Side-chain changes in a minibinder against a Uma2 family endonuclease

The target is a Uma2 family endonuclease: MSRNLLVALYTGLKNQPYAVFVTDQRLWIPECQIATYPDIMVVSEPLTCQEGRKDTLINPVLITEVLSSSTANYDREEKFAAYRTIATFQEYLLISQERLYIEHFQKEGDHWLFTAYETDTIIHLNSLRVEVEIADIYNKVIFS

The starting minibinder is: GVKIAEIPVPLKYDKKTKKATAKLKVKFADGSESEVEIEWDEDEIEARKKPPKTNFMFFNKKGKLVFVAPIDFKNLQ

Computed backbone of the complex, before any changes:
Amino acid sequence: MSRNLLVALYTGLKNQPYAVFVTDQRLWIPECQIATYPDIMVVSEPLTCQEGRKDTLINPVLITEVLSSSTANYDREEKFAAYRTIATFQEYLLISQERLYIEHFQKEGDHWLFTAYETDTIIHLNSLRVEVEIADIYNKVIFS
Amino acid sequence: GVKIAEIPVPLKYDKKTKKATAKLKVKFADGSESEVEIEWDEDEIEARKKPPKTNFMFFNKKGKLVFVAPIDFKNLQ
Repeated sequence: MSRNLLVALYTGLKNQPYAVFVTDQRLWIPECQIATYPDIMVVSEPLTCQEGRKDTLINPVLITEVLSSSTANYDREEKFAAYRTIATFQEYLLISQERLYIEHFQKEGDHWLFTAYETDTIIHLNSLRVEVEIADIYNKVIFS
Repeated sequence: GVKIAEIPVPLKYDKKTKKATAKLKVKFADGSESEVEIEWDEDEIEARKKPPKTNFMFFNKKGKLVFVAPIDFKNLQ
């Protein structure tokens, strides 16, 4: 799932000023004084680093988390709330690894638009002007 | 589960543009206001036999979800 989404995003964004990161890229959240490692993160170019830490970014536009049964509520509630304090943060994807199911949260001024996808379709990442097919994300994925 | 106030938002169809819109204006207890609007192309609605669940979500300054407005795809007006 993460590799499939990385390829889709990298390909769709290659002519736009965004960088795509998968796992192992540290994100700093100043208002919450915490760091996370999102499963996938799209960041505006030029990259903005935490003061004194060139290995740590602070300007994500899209964050994606692959859900597990133990973390799903945390990803939906506390983690999402922390990410919403980041001024550049526009889109949040929560991807199930148990079934074809994706939650999309998109910032719309002072509110968020939530969409839950249960079938193959196109997700419009409007802040990034890119589209992602759900079938591509789940390509060769076996559920159990 | 957190219990949140929910008010369905109807879709209004514009024959001239062939688009359906969900529009909501919300006034919060602190006097602040939000106005939200989303459009769906008629072909997008008809091509989807099972529209995805779609909600407007409003958060307070503490980051808590306080209001959800689900879009009512069943009642096109």

All structures and effects described here come from computation, and none has been measured experimentally.

The starting design is the first template, and here E44D is examined. Binder Glu44, in the first helix, only grazes target His124. Predicted binding is essentially unaffected, and the template is retained. The shorter Asp44 makes no stable contact, so the original one probably contributes little at this stage.

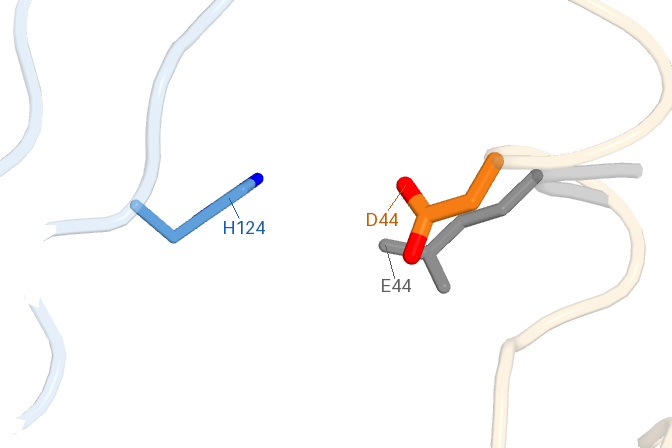
E44D is shown near target His124, with the old side chain in gray, the new one in orange and the target residue in blue. Dashes in these pictures mark polar contacts in a single prediction; some don't hold up in repeat predictions, and the text doesn't count them.

R48M replaces an arginine in the same helix that lightly touches target Tyr117. Its effect on predicted binding is negative. The mutant cannot be placed reliably on the target, so contacts offer no explanation.

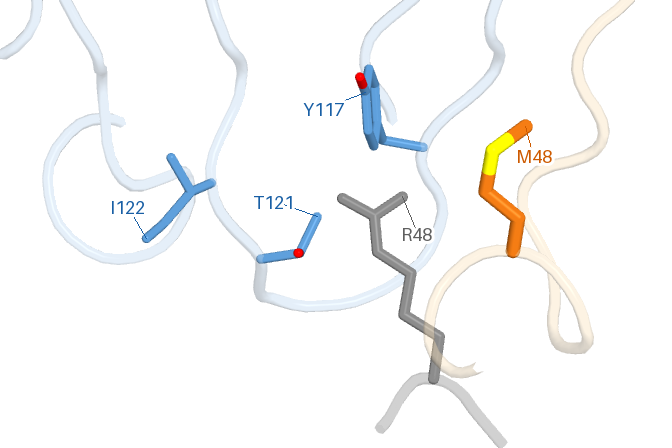
R48M is overlaid on the template's pose, near target Tyr117, Thr121 and Ile122.

F58N removes a ring in the binder's fourth strand that rests against target His111. Following this mutation, the target is predicted to be bound less well than by the template. No dependable pose emerges, but a small amide may be a poor substitute for aromatic packing.

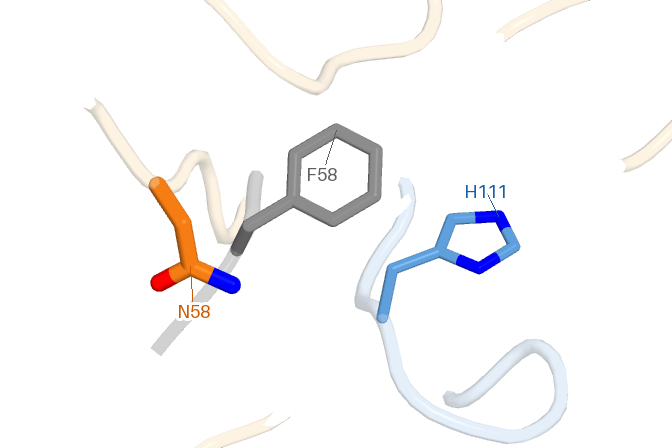
F58N is overlaid on the template's pose, beside target His111.

G63N adds a side chain to a binder loop whose backbone hydrogen-bonds to target Arg84. It appears to improve modelled binding, and the mutant becomes the template. Asn63 keeps the backbone bond and adds two more, to Arg84 and to the backbone of target Ala81. An amide can both donate and accept hydrogen bonds, which probably suits this polar patch of target helix.

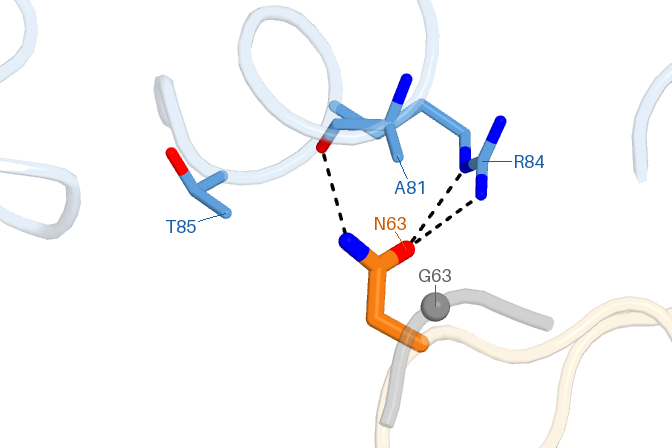
G63N is shown with target Ala81, Arg84 and Thr85.

I38K alters the binder's third strand, where Ile38 just reaches target Leu113. Predicted recognition of the target is improved over the template, and the mutation is carried forward. Lys38 packs against target Glu108 and Leu113 and forms a salt bridge with the glutamate. The charge pair presumably outweighs the packing lost between binder Met57 and target Trp112.

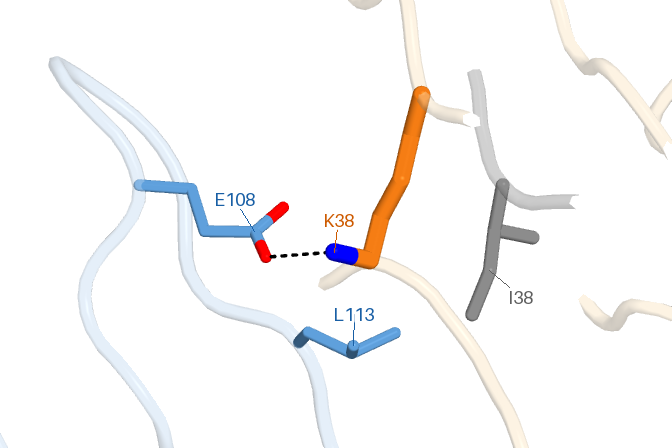
I38K is shown with target Glu108 and Leu113.

Binder Lys53, in the fourth strand, shares a backbone hydrogen bond with target Ala116. Given K53L, the mutant is expected to surpass the template, and it takes its place. Leu53 preserves the bond and packs against target Phe114, a plausible partner for an aliphatic side chain. Binder Trp40 and Glu44 also gain contacts with target Leu113 and Asn126, respectively, which may contribute.

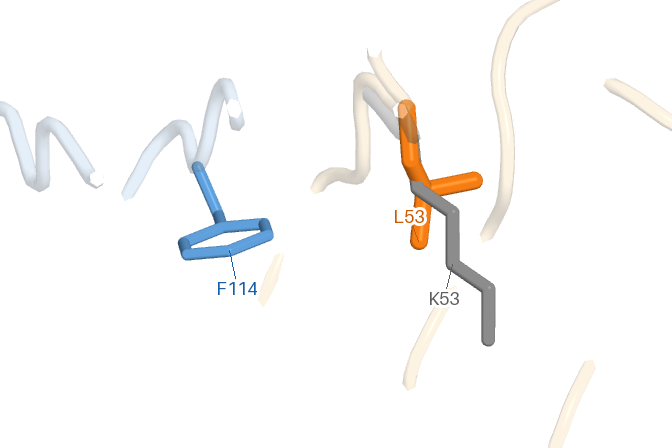
K53L is shown beside target Phe114.

Next, D43H and N63S are examined together. Binder Asp43 grazes target His124, while Asn63 bonds to target Ala81 and Arg84. Predicted binding is greatly diminished. His43 has no stable contact, Ser63 holds Arg84 but loses Ala81, and binder Leu53 loses its backbone bond to target Ala116. Serine may be too short to bridge both partners, although either mutation could be responsible.

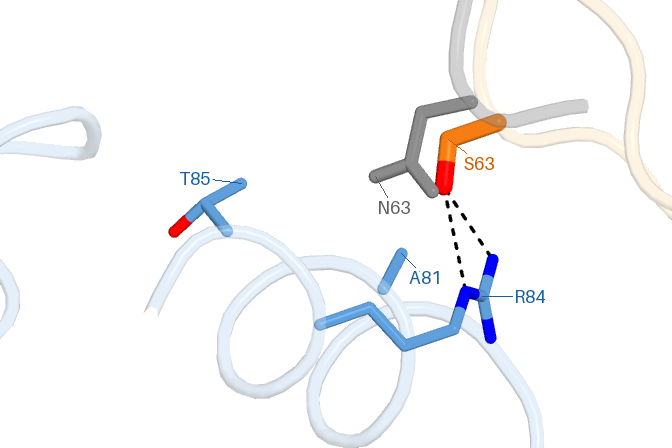
N63S, from the double mutant, is shown with target Ala81, Arg84 and Thr85.

V36H and M57W are also paired. Binder Val36 lies against target His111, and Met57 packs among target Phe105, Trp112 and Phe114 while bonding to the Trp112 backbone. The computed effect on binding is strongly negative. No reliable pose is found. Tryptophan might crowd the aromatic cluster, but its effect cannot be separated from that of the histidine.

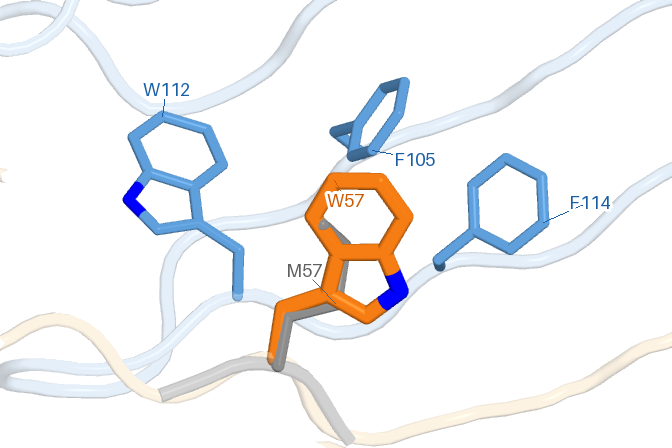
M57W, from the double mutant, is shown with target Phe105, Trp112 and Phe114.

K38I puts isoleucine back in place of the lysine paired with target Glu108. Following this reversion, the target is predicted to be bound far more weakly. Ile38 only skims target Glu108 and Leu113, and binder Ser34, Glu44 and Leu53 each lose a contact, although Pro52 and Asn55 each gain one. The result supports a role for the salt bridge.

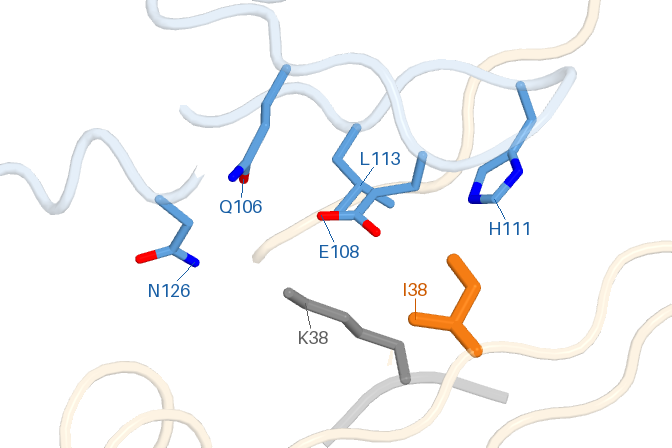
K38I is shown with target Gln106, Glu108, His111, Leu113 and Asn126.

M57N changes only the methionine lying among target Phe105, Trp112 and Phe114. It appears to impair modelled binding severely. Asn57 has no lasting contact, the binder shifts, and its Trp40 and Glu44 lose their contacts with target Leu113 and Asn126. The three aromatic residues probably require a longer, nonpolar partner.

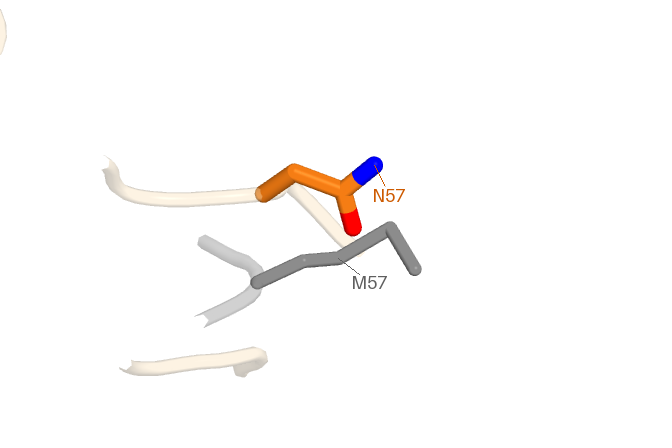
M57N is shown with the template binder overlaid on the mutant's pose and no target residue close enough to draw.

N63D introduces a charge where binder Asn63 hydrogen-bonds to target Ala81 and Arg84. In this mutant, predicted recognition is poorer than in the template. Asp63 forms a salt bridge with Arg84, but the earlier hydrogen bonds disappear. A carboxylate cannot donate to a backbone carbonyl, which may explain why complementary charge is not enough.

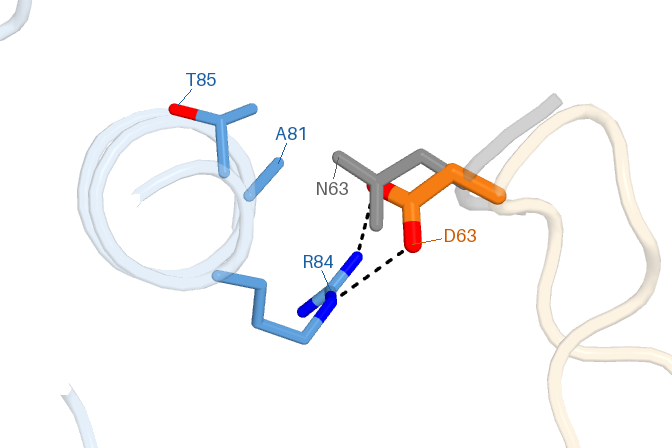
N63D is shown with target Ala81, Arg84 and Thr85.

V36Y enlarges the binder valine that rests on target His111. Given this mutation, binding is expected to fall short of the template's. Tyr36 keeps that packing, and both touches and hydrogen-bonds to target Asp110. Binder Thr54 gains a bond to target Thr115, but binder Ser34 loses its bond to Asp110. That loss may matter, though the contacts do not clearly explain the decline.

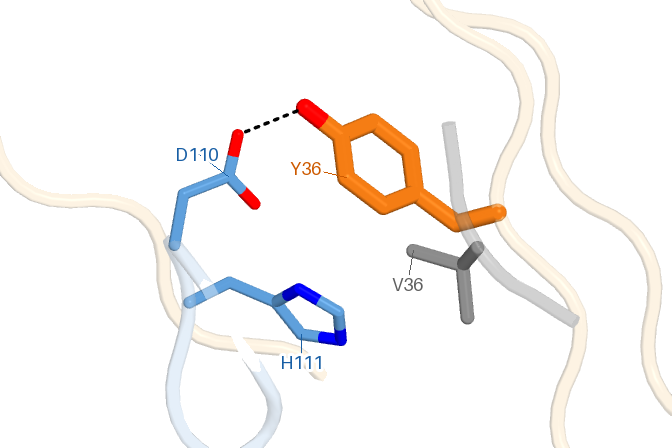
V36Y is shown with target Asp110 and His111.

Here K38D and E44Q are examined jointly. Binder Lys38 pairs with target Glu108, and Glu44 packs against target His124 and bonds to target Asn126. Computed binding is diminished. Asp38 hydrogen-bonds to target His111 but brings a negative charge close to Glu108, while Gln44 hardly reaches Asn126. Repulsion and the lost helix contacts could both contribute.

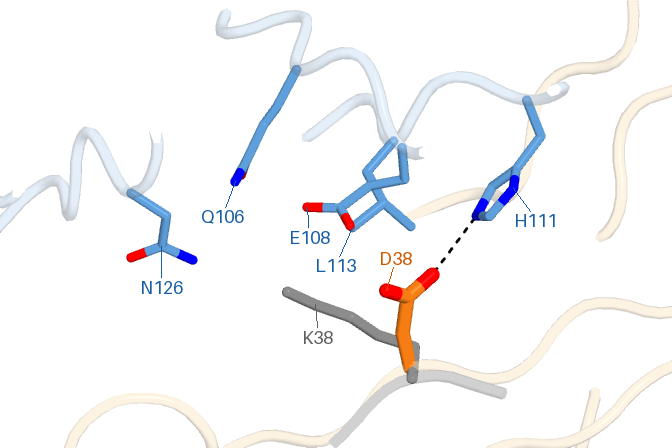
K38D, from the double mutant, is shown with target Gln106, Glu108, His111, Leu113 and Asn126.

K38S and D43L replace the same lysine and the binder aspartate that grazes target His124. Their combined effect on predicted binding is negative. Ser38 hydrogen-bonds to target Glu108, Leu43 finds no stable partner, and binder Ser34 releases target Asp110. A neutral hydrogen bond may not make up for the salt bridge, although D43L is not tested alone.

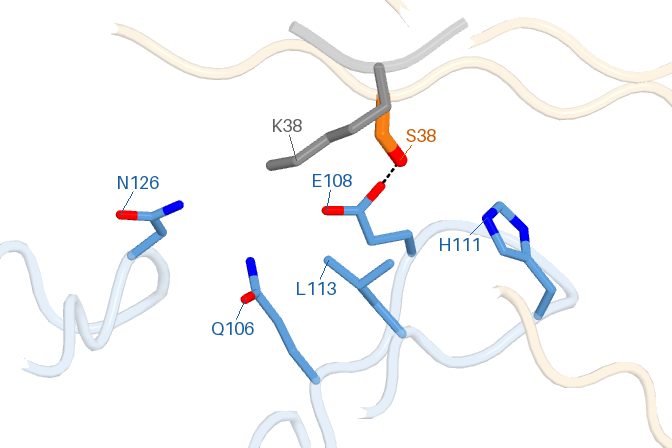
K38S, from the double mutant, is shown with target Gln106, Glu108, His111, Leu113 and Asn126.

F59Y adds a hydroxyl to a binder ring lying against target Arg84 and Trp112. Following this mutation, the target is predicted to be bound less well. Tyr59 keeps both neighbours, but binder Trp40 parts from target Leu113, and binder Glu44 from target His124 and Asn126. Accommodating the hydroxyl may disturb the fit elsewhere.

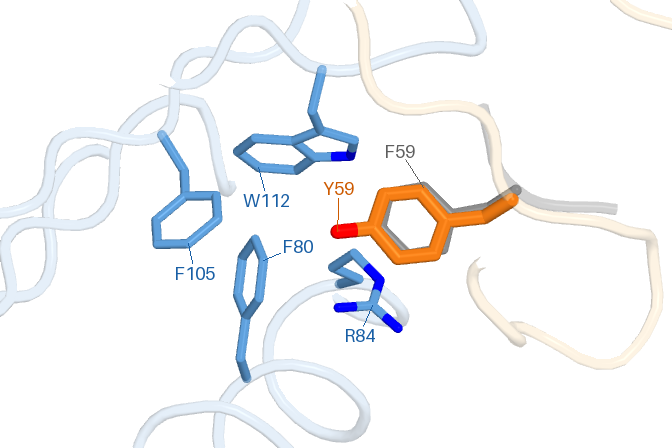
F59Y is shown with target Phe80, Arg84, Phe105 and Trp112.

K38S with F59W changes both that phenylalanine and the lysine paired with target Glu108. The combination appears to impair modelled binding. Trp59 extends its packing to target Phe80 and Phe105, and Ser38 bonds to Glu108, but binder Glu44 and Asn63 each lose a hydrogen bond. Because the salt bridge is also gone, tryptophan's own effect is unresolved.

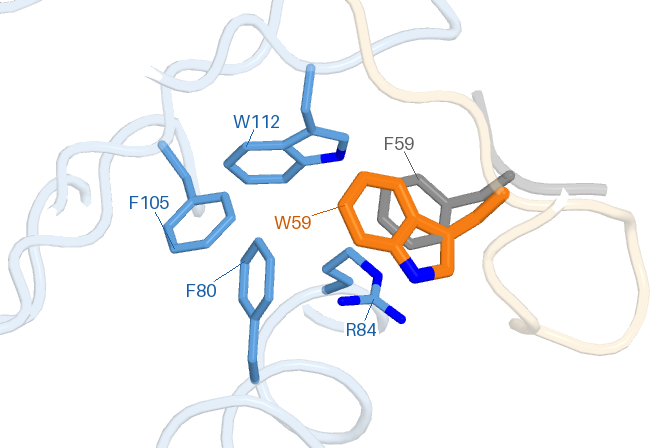
F59W, from the double mutant, is shown with target Phe80, Arg84, Phe105 and Trp112.

D43S and P51A alter two binder residues with marginal contacts, Asp43 with target His124 and the loop residue Pro51 with target Glu118. Predicted recognition is greatly improved, and the mutant becomes the template. Ser43 hydrogen-bonds to His124, Ala51 packs against target Tyr117, and binder Lys50 now meets target Thr119. The hydroxyl may suit the histidine, and removing proline may let the loop settle closer, but neither mutation can be credited alone.

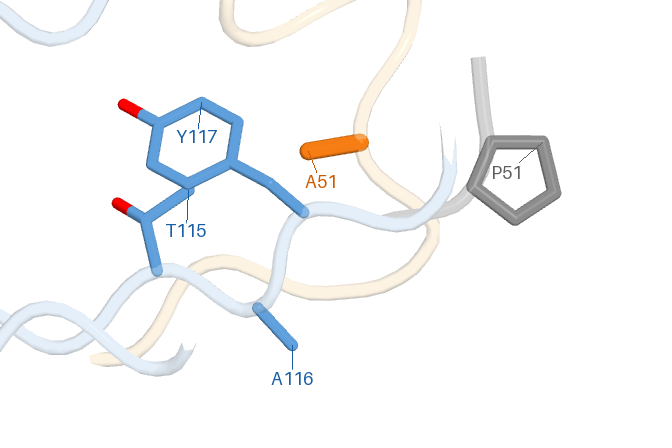
P51A, from the double mutant, is shown with target Thr115, Ala116 and Tyr117.

Binder Phe56, in the fourth strand, lies across target His111 and Leu113. Given F56S, the mutant is expected to fall far short of the template. Ser56 only brushes these residues and target Trp112, and binder Lys50 loses target Thr119. Serine is probably too small and polar to cover this surface.

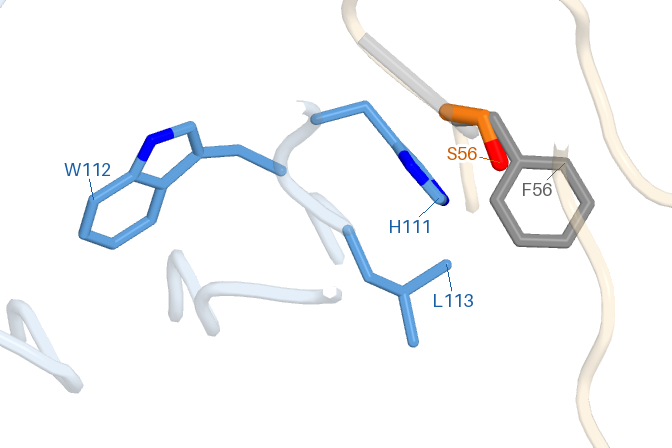
F56S is shown with target His111, Trp112 and Leu113.

N55A is examined in the same strand, where binder Asn55 packs against target Phe114 and shares a backbone hydrogen bond with it. Predicted binding is about unchanged, and the template is retained. Ala55 keeps the bond but loses the packing, and binder Lys50 and Ala51 also lose contacts. This position seems to contribute mainly through its backbone.

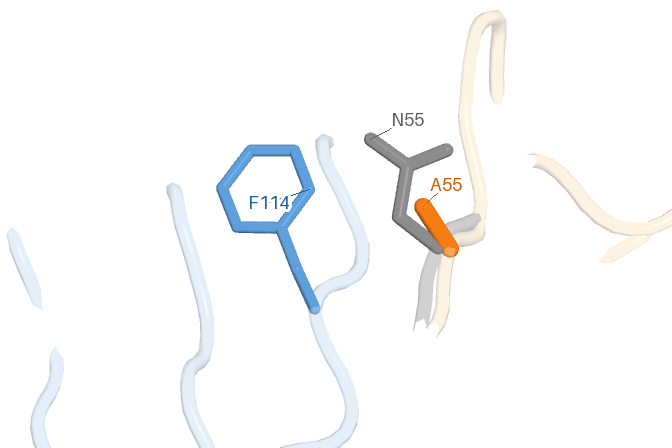
N55A is shown beside target Phe114.

The best design carries I38K, D43S, P51A, K53L and G63N, and is predicted to bind far better than the start: GVKIAEIPVPLKYDKKTKKATAKLKVKFADGSESEVEKEWDESEIEARKKAPLTNFMFFNKKNKLVFVAPIDFKNLQ

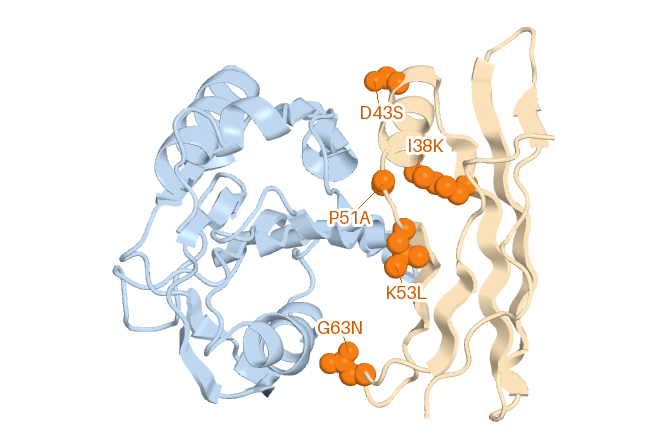
The final complex is shown with the target in pale blue, the binder in pale orange and the side chains that differ from the start as orange spheres.

The predictions favor a binder strand that pairs through the backbone at positions 53, 55 and 57 with target Ala116, Phe114 and Trp112. Nonpolar binder side chains support this pairing: leucine at 53, methionine at 57 within the target's aromatic cluster, and phenylalanine at 56, 58 and 59. Position 55 tolerates alanine. Around this strand, the models prefer valine at 36, lysine at 38 opposite target Glu108, and a neutral amide at 63 that reaches target Ala81 and Arg84. Serine at 43 and alanine at 51 are favored as a pair.

The predictions disfavor small polar residues at binder positions 56 to 58, loss of the positive charge at 38, methionine at 48, aspartate at 63 and tyrosine at 36 or 59. As N63D and V36Y suggest, a new interaction should be weighed against those it displaces.